# Side-chain replacements in a minibinder against sigma-24

The target is RNA polymerase subunit sigma-24 from Verrucomicrobiota, possibly a single domain of it.

Target sequence: MDITETTALTDLVRQAQQGREDAQRALIVAYQNRIAGFIYSITGRSDAVEDLAQIVFIKMIRALPRLDQPAQFEAWLFRMARNACIDHIRRQRWQKLFSPLDQEDHFEIPETPSSVDSEELDALRHALSKLKPADRALIALAQEGRSQQEMADATGVSVVALKARLHRAREQLRQHYEHAS

The site centres on the end of a helix and the loop that follows, where positively charged and hydrophobic side chains lie together. The binder is a helical protein of 93 residues.

Starting binder sequence: SIEKFKEFLKSLKKTLLKKFKEKFGGGNEKALERFEKLVEKWMKKIYKRYKKIKEDEEDDDDEEDEEEELKIIQKRAEKVFEDFLEKFLKKVQ

Structure prediction before any mutation:
């Protein structure tokens, strides 16, 4: 059953805010795959996805009583996931700062394409790997259907500034994709 | 602060080379040259990583105490390289 329709979701969020464990589990089940895909699109690493998703949902449960408008749940959740990803990447970069190995944050690119479209997906992921983490996060928020106002709120900038950053990020992605393909 | 970190790394390299000469005591010039090359390559990687982290963060609106952060990073660098010096000296002796 699709529980992401606005009315059904709003009721479920209110129940979860009241501490109902069945409502909290239903939210996790409803969003776990989308959150995992969102995290993967920003981090480019499957080895971090499960742990980051767990962190996001733990934070969701703890912070949910303070969400003023249940109808804004999706935007609020993906903002939380975005912040977890950025914090994770920052922590990893600082942890690897003194590594003697030449280790950078690498996107995983499948070695064996599963379909004709797999080559295009590999080129896209390679192009994404060339962007700043904050720019990948903007593109990922847009792919999850976040409005420009919601993305501006998530990043703490004006809608005008957000539109310019998103346009620039998409142009850079397109340029890297054309070079890779 | 990127420039301040670069100057710190240069100063740290000089200190490490001086400590290597004092502890090795009339040692093989090849070992000193090898140590210096390894430290220089490693510090160039660290500087490049630090610079990229700072450049990528310029678009974030997070406010942080960069001065205290830098002190923590510098103290960590000193410990990491002193441990490296001790390990390298054991290998050449």
């Amino acid at each position: 059953m699709d529980i992401t329709e606005t009315t059904a979701l709003t009721d479920l969020v209110r129940q979860a805010q009241q501490g109902r464990e069945d409502a909290q589990r239903a939210l996790i089940v409803a969003y776990q795959n989308r959150i995992a895909g969102f995290i993967y699109s920003i981090t480019g690493r499957s080895d971090a996805v499960e742990d980051l998703a767990q962190i996001v949902f733990i934070k969701m449960i703890r912070a949910l009583p303070r969400l003023d408008q249940p109808a804004q749940f999706e935007a609020w959740l993906f903002r939380m996931a975005r912040n977890a990803c950025i914090d994770h990447i920052r922590r990893q970069r600082w942890q690897k700062l003194f590594s003697p190995l030449d280790q950078e944050d690498h996107f995983e690119i499948p070695e064996t394409p599963s379909s004709v479209d797999s080559e295009e997906l590999d080129a896209l992921r390679h192009a994404l790997s060339k962007l700043k983490p904050a720019d990948r996060a903007l593109i990922a928020l847009a792919q999850e259907g976040r409005s420009q106002q919601e993305m501006a709120d998530a990043t703490g900038v004006s809608v005008v500034a957000l539109k310019a950053r998103l346009h620039r990020a998409r142009e850079q992605l397109r340029q890297h994709y054309e070079h890779a393909s | 602060s990127i420039e301040k970190f670069k100057e710190f790394l240069k100063s740290l390299k000089k200190t490490l080379l001086k400590k290597f000469k004092e502890k090795f005591g009339g040692g093989n010039e090849k070992a000193l040259e090898r140590f210096e090359k390894l430290v220089e390559k490693w510090m160039k990687k660290i500087y490049k990583r630090y610079k990229k982290i700072k450049e990528d963060e310029e678009d974030d609106d997070d406010e942080e105490d960069e001065e205290e952060e830098l002190k923590i990073i510098q103290k960590r660098a000193e410990k990491v390289f002193e441990d490296f010096l001790e390990k390298f000296l054991k290998k050449v002796q």

All structures and effects on binding described here are computed, not measured. Each variant is made from the working design, the best so far, and compared with it. Residues belong to the binder unless marked as the target's.

## R49L

What happens when leucine replaces R49 in helix 2?

Computed binding goes down sharply. R49 lies against target L97 and hydrogen-bonds to the backbone of target K96, L97, S99 and L101. A leucine side chain cannot make these bonds, which probably explains why the variant has no reliable placement.

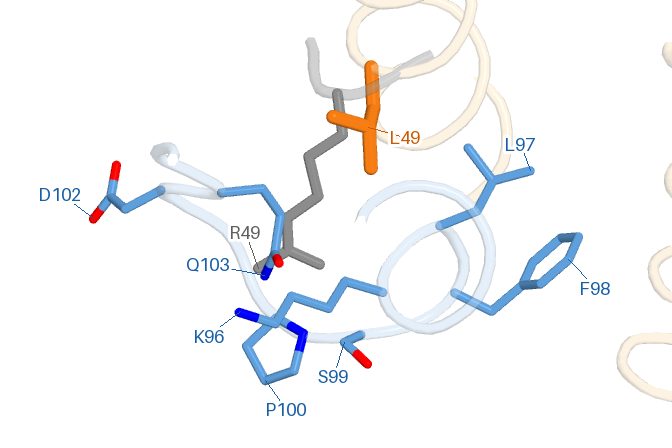
R49L, with the old side chain gray, the new one orange, and target K96 to P100, D102 and Q103 blue. Each close-up shows one of several predicted models, with close polar atoms joined by dashes; a bond that most other predictions lack is treated as absent in the text.

## D61A and A77F

How does D61A, in a loop, fare with A77F in helix 3?

The pair is expected to hurt. Position 61 has no lasting contact either way, and F77 meets target F98 as alanine did. Elsewhere, W42 loses contacts with target S99 and P100, and E69 loses its salt bridge to target R90. The larger ring may shift the binder, though neither replacement is tested alone.

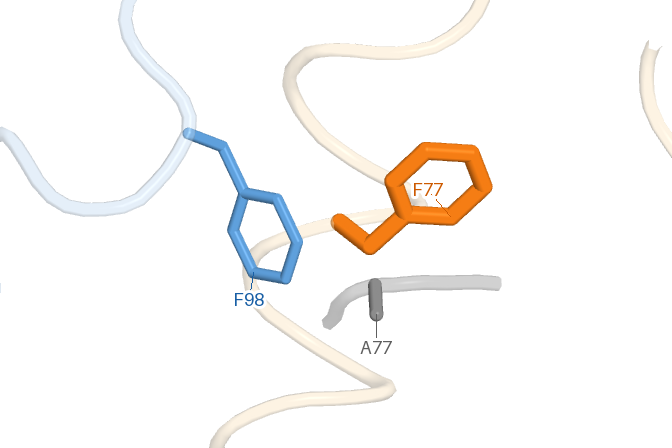
A77F beside target F98.

## D59Q, E69D and V80I

What follows from combining D59Q in helix 2 with E69D and V80I in helix 3?

The predicted effect is strongly negative. Beforehand, D59 grazes target K132 and R165, E69 pairs with target R90 and touches target W94, and V80 meets target F98. The replacements look mild, but the new complex is too uncertain to show which matters.

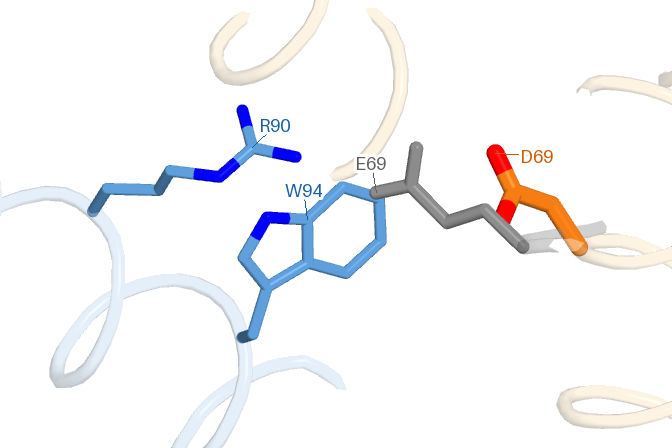
E69D with target R90 and W94, the variant overlaid on the earlier pose.

## I46F and R76E

What do I46F in helix 2 and R76E in helix 3 do together?

They are predicted to be highly damaging, leaving no dependable binding arrangement. Both original residues touch target F98, and I46 also meets target L97. Either added bulk or reversed charge could disturb the fit around this loop.

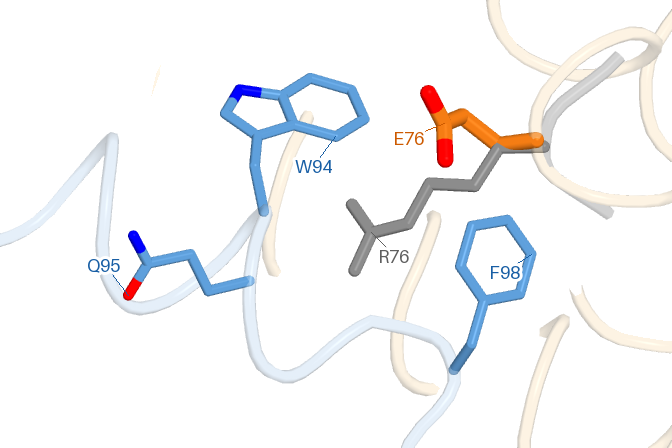
R76E with target W94, Q95 and F98, the variant overlaid on the earlier pose.

## D56T

Can threonine stand in for D56 in helix 2?

The replacement is predicted to be strongly deleterious. D56 forms a salt bridge with target R93 and rests against target K132 and P133. With threonine the binder cannot be placed reliably, suggesting that negative charge matters in these basic surroundings.

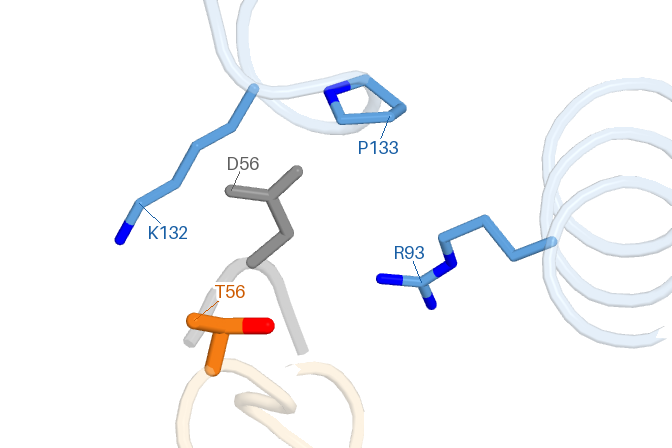
D56T near target R93, K132 and P133.

## D56Y, I73V and R76K

How does D56Y fare alongside I73V and R76K in helix 3?

Computed binding goes down. Y56 lies against target R93 and K132 but forms no salt bridge. The shorter V73 keeps target W94 and loses target F98, which K76 still touches. Either loss could contribute.

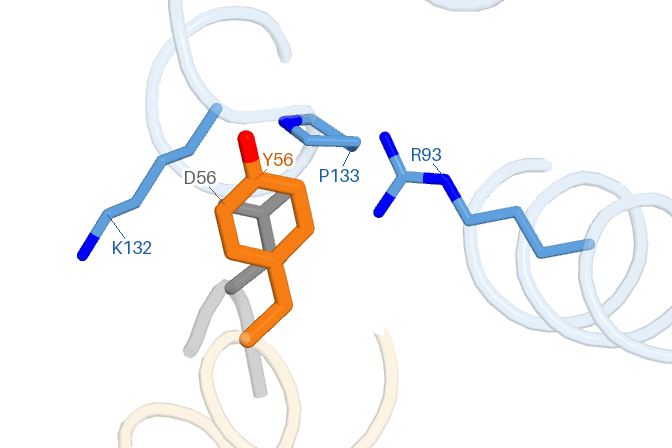
D56Y near target R93, K132 and P133.

## D56R and V80M

What is the effect of D56R with V80M?

The pair is expected to hurt badly, and no trustworthy complex emerges. Arginine puts a positive charge where aspartate paired with target R93, so repulsion is plausible. Methionine may also fit differently from valine against target F98.

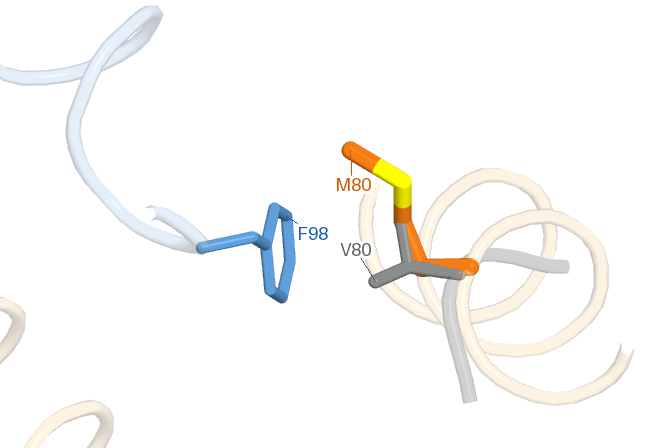
V80M with target F98, the variant overlaid on the earlier pose.

## E64D and A77G

What comes of the loop replacement E64D together with A77G?

The pair is predicted to be beneficial and enters the working design. Position 64 makes no stable target contact before or after, while G77 only brushes target F98, which alanine sat against. Extra room for that ring would fit the A77F result, but the contacts do not establish a cause.

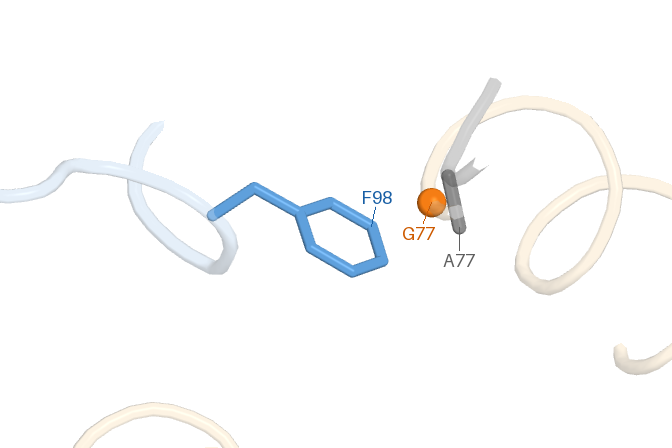
A77G beside target F98.

## K52L and D56N

How does the design respond to K52L and D56N in helix 2?

Computed binding falls steeply, with no credible placement. Leucine removes a positive charge near target R93, which might seem useful, but asparagine removes the charge that pairs with that arginine. Given D56T, the latter is the likelier cause.

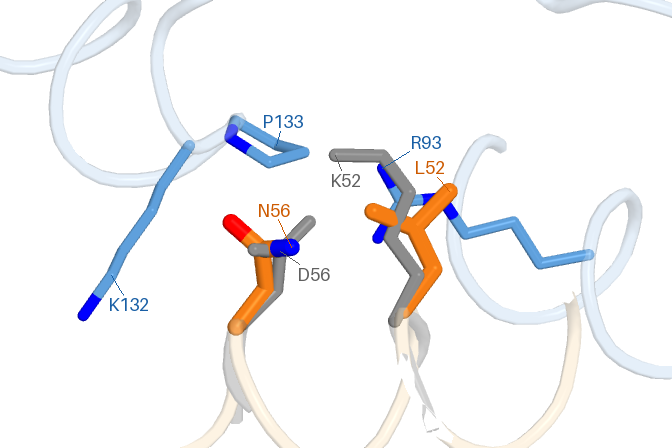
D56N and K52L with target R93, K132 and P133, the variant overlaid on the earlier pose.

## W42I and D56N

What if D56N comes with W42I, also in helix 2?

This variant is predicted to be severely damaging, and its position on the target is unresolved. W42 lies along target F98, S99 and P100 and hydrogen-bonds to the backbone there. Isoleucine lacks both the broad ring and its hydrogen-bond donor, though its effect cannot be separated from that of D56N.

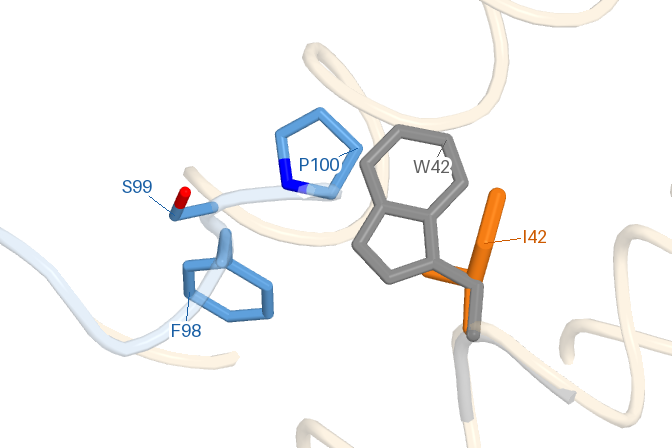
W42I with target F98, S99 and P100, the variant overlaid on the earlier pose.

## Y50A

What happens when Y50 in helix 2 becomes alanine?

The predicted effect is negative. Tyrosine covers target W94 and L97, whereas alanine scarcely reaches the latter. R49 and R76 also lose backbone hydrogen bonds to target K96 and Q95, respectively. New contacts from F5 and E57 apparently do not compensate.

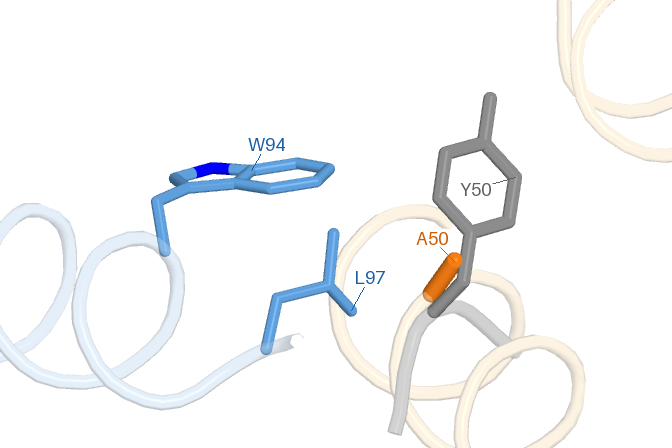
Y50A beside target W94 and L97.

## I46V, D60E and E69Q

How do I46V and D60E in helix 2 combine with E69Q?

The set is expected to help and is carried forward. V46 retains contact with target L97 and F98, position 60 has no steady partner, and F81 now reaches target F98. Q69 gives up the salt bridge to target R90, so that pairing appears dispensable. Better packing around target F98 may explain the gain, but no single replacement can be credited.

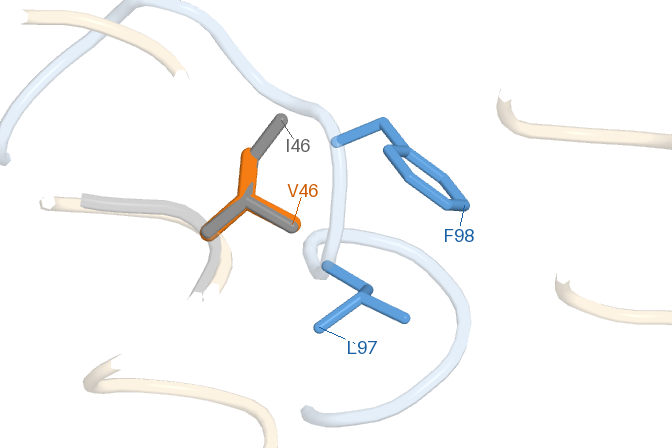
I46V beside target L97 and F98.

## R49E, K52E and E57Q

What results from changing the charges on helix 2 with R49E, K52E and E57Q?

The combination is predicted to be highly deleterious, with no convincing bound arrangement. E52 might attract target R93, but Q57 cannot keep the salt bridge to target R90, and E49 cannot donate arginine's hydrogen bonds to the target loop. R49L suggests that losing this arginine could be enough.

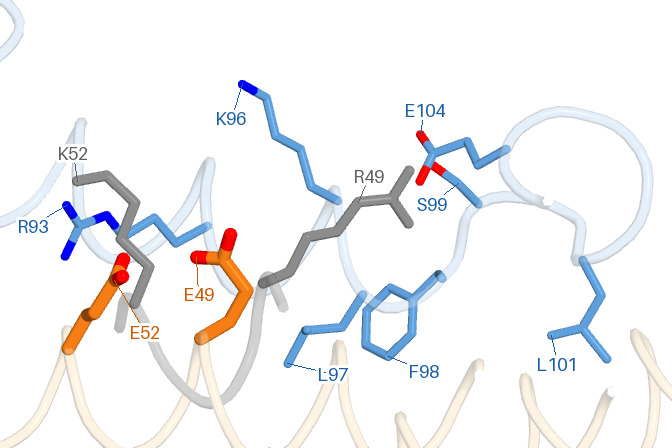
R49E and K52E near target R93, K96 to S99, L101 and E104.

## D59Y and R76S

What does D59Y do when paired with R76S?

Computed binding goes down greatly. Position 59 only skims target R165 in either form. Serine loses both the hydrogen bond from R76 to the backbone of target W94 and its contact with target F98, and F81 leaves that ring too. This points toward position 76 without isolating it.

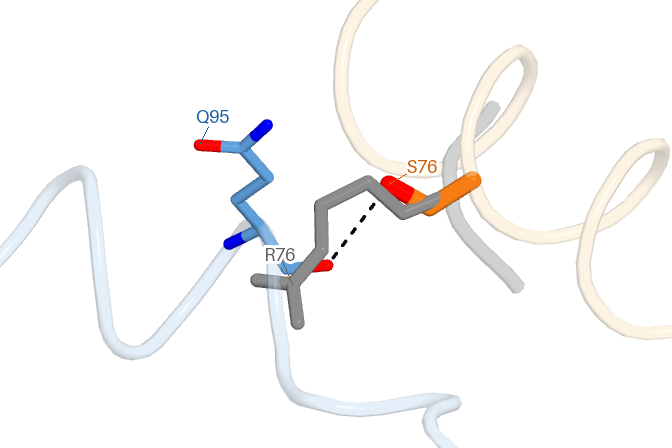
R76S near target Q95, the old binder overlaid on the new pose.

## E57F

What happens when phenylalanine replaces E57 in helix 2?

The replacement is predicted to be advantageous and joins the working design. Glutamate's salt bridge to target R90 gives way to a ring nestled among target I86, I89, R90, R93 and P133. D61 now pairs with target R90, and E60 touches target I86. The gain probably comes from covering nonpolar surface while another acid takes over the salt bridge.

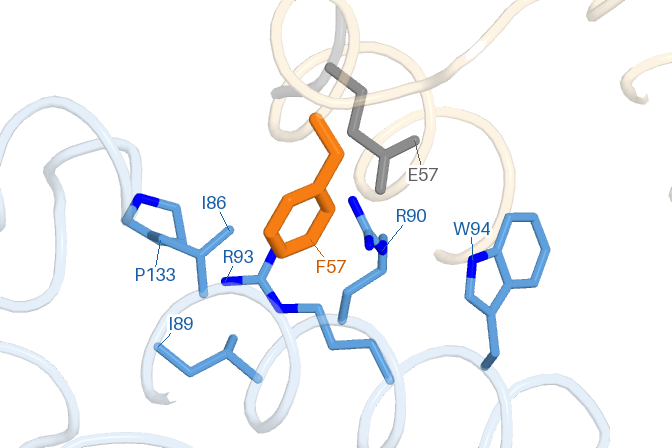
E57F among target I86, I89, R90, R93, W94 and P133.

## F5Y, E55R and D56S

How does F5Y in helix 1 fare with E55R and D56S in helix 2?

The predicted effect is strongly negative. Position 5 moves from target F98 to target L97, and position 55 stays in marginal contact with target K132. S56 offers target R93 a hydrogen bond in place of a salt bridge, while R76 loses its hold on target W94 and F98. The lost charge at 56 is again a plausible contributor.

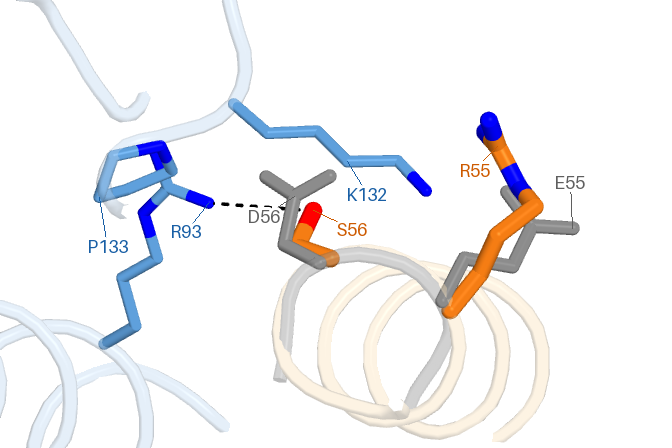
D56S and E55R near target R93, K132 and P133.

## The resulting design and the target's preferences

The best design carries I46V, E57F, D60E, E64D, E69Q and A77G. Its predicted binding is far better than that of the starting binder, and its interface is modelled with confidence.

Final binder sequence: SIEKFKEFLKSLKKTLLKKFKEKFGGGNEKALERFEKLVEKWMKKVYKRYKKIKEDFEDEDDEDDEEEQLKIIQKRGEKVFEDFLEKFLKKVQ

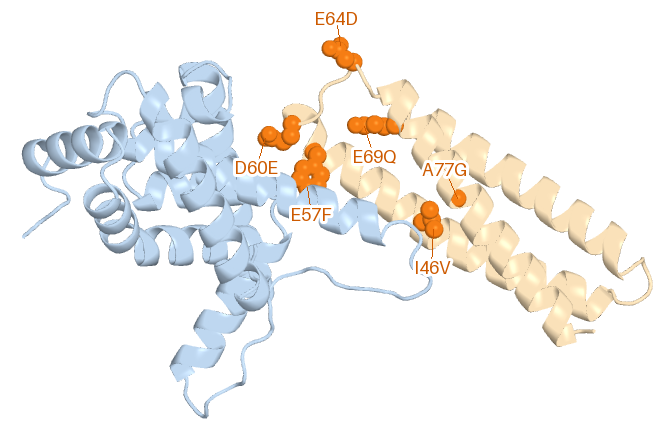
The final complex, with the target pale blue, the binder pale orange and side chains that differ from the start as orange spheres.

The predictions favor a hydrophobic surface around target W94, L97 and F98, supplied by F5, W42, V46, Y50, I53, I73, V80 and F81. They also favor side chains that hydrogen-bond to the target's backbone: arginine at 49 and, on evidence from combined replacements only, tryptophan at 42 and arginine at 76.

Along the target helix, they favor aspartate at 56 for target R93 and phenylalanine at 57 for the patch around target I86 and I89. Nearby, the acidic D59, E60 and D61 pair with target R165, R82 and R90, respectively, while K45 pairs with target D102 in the loop.

The predictions argue against replacing R49, removing the negative charge at 56 or trimming Y50 to alanine. More tentatively, they disfavor large rings at 46 and 77, where smaller side chains appear to suit target F98.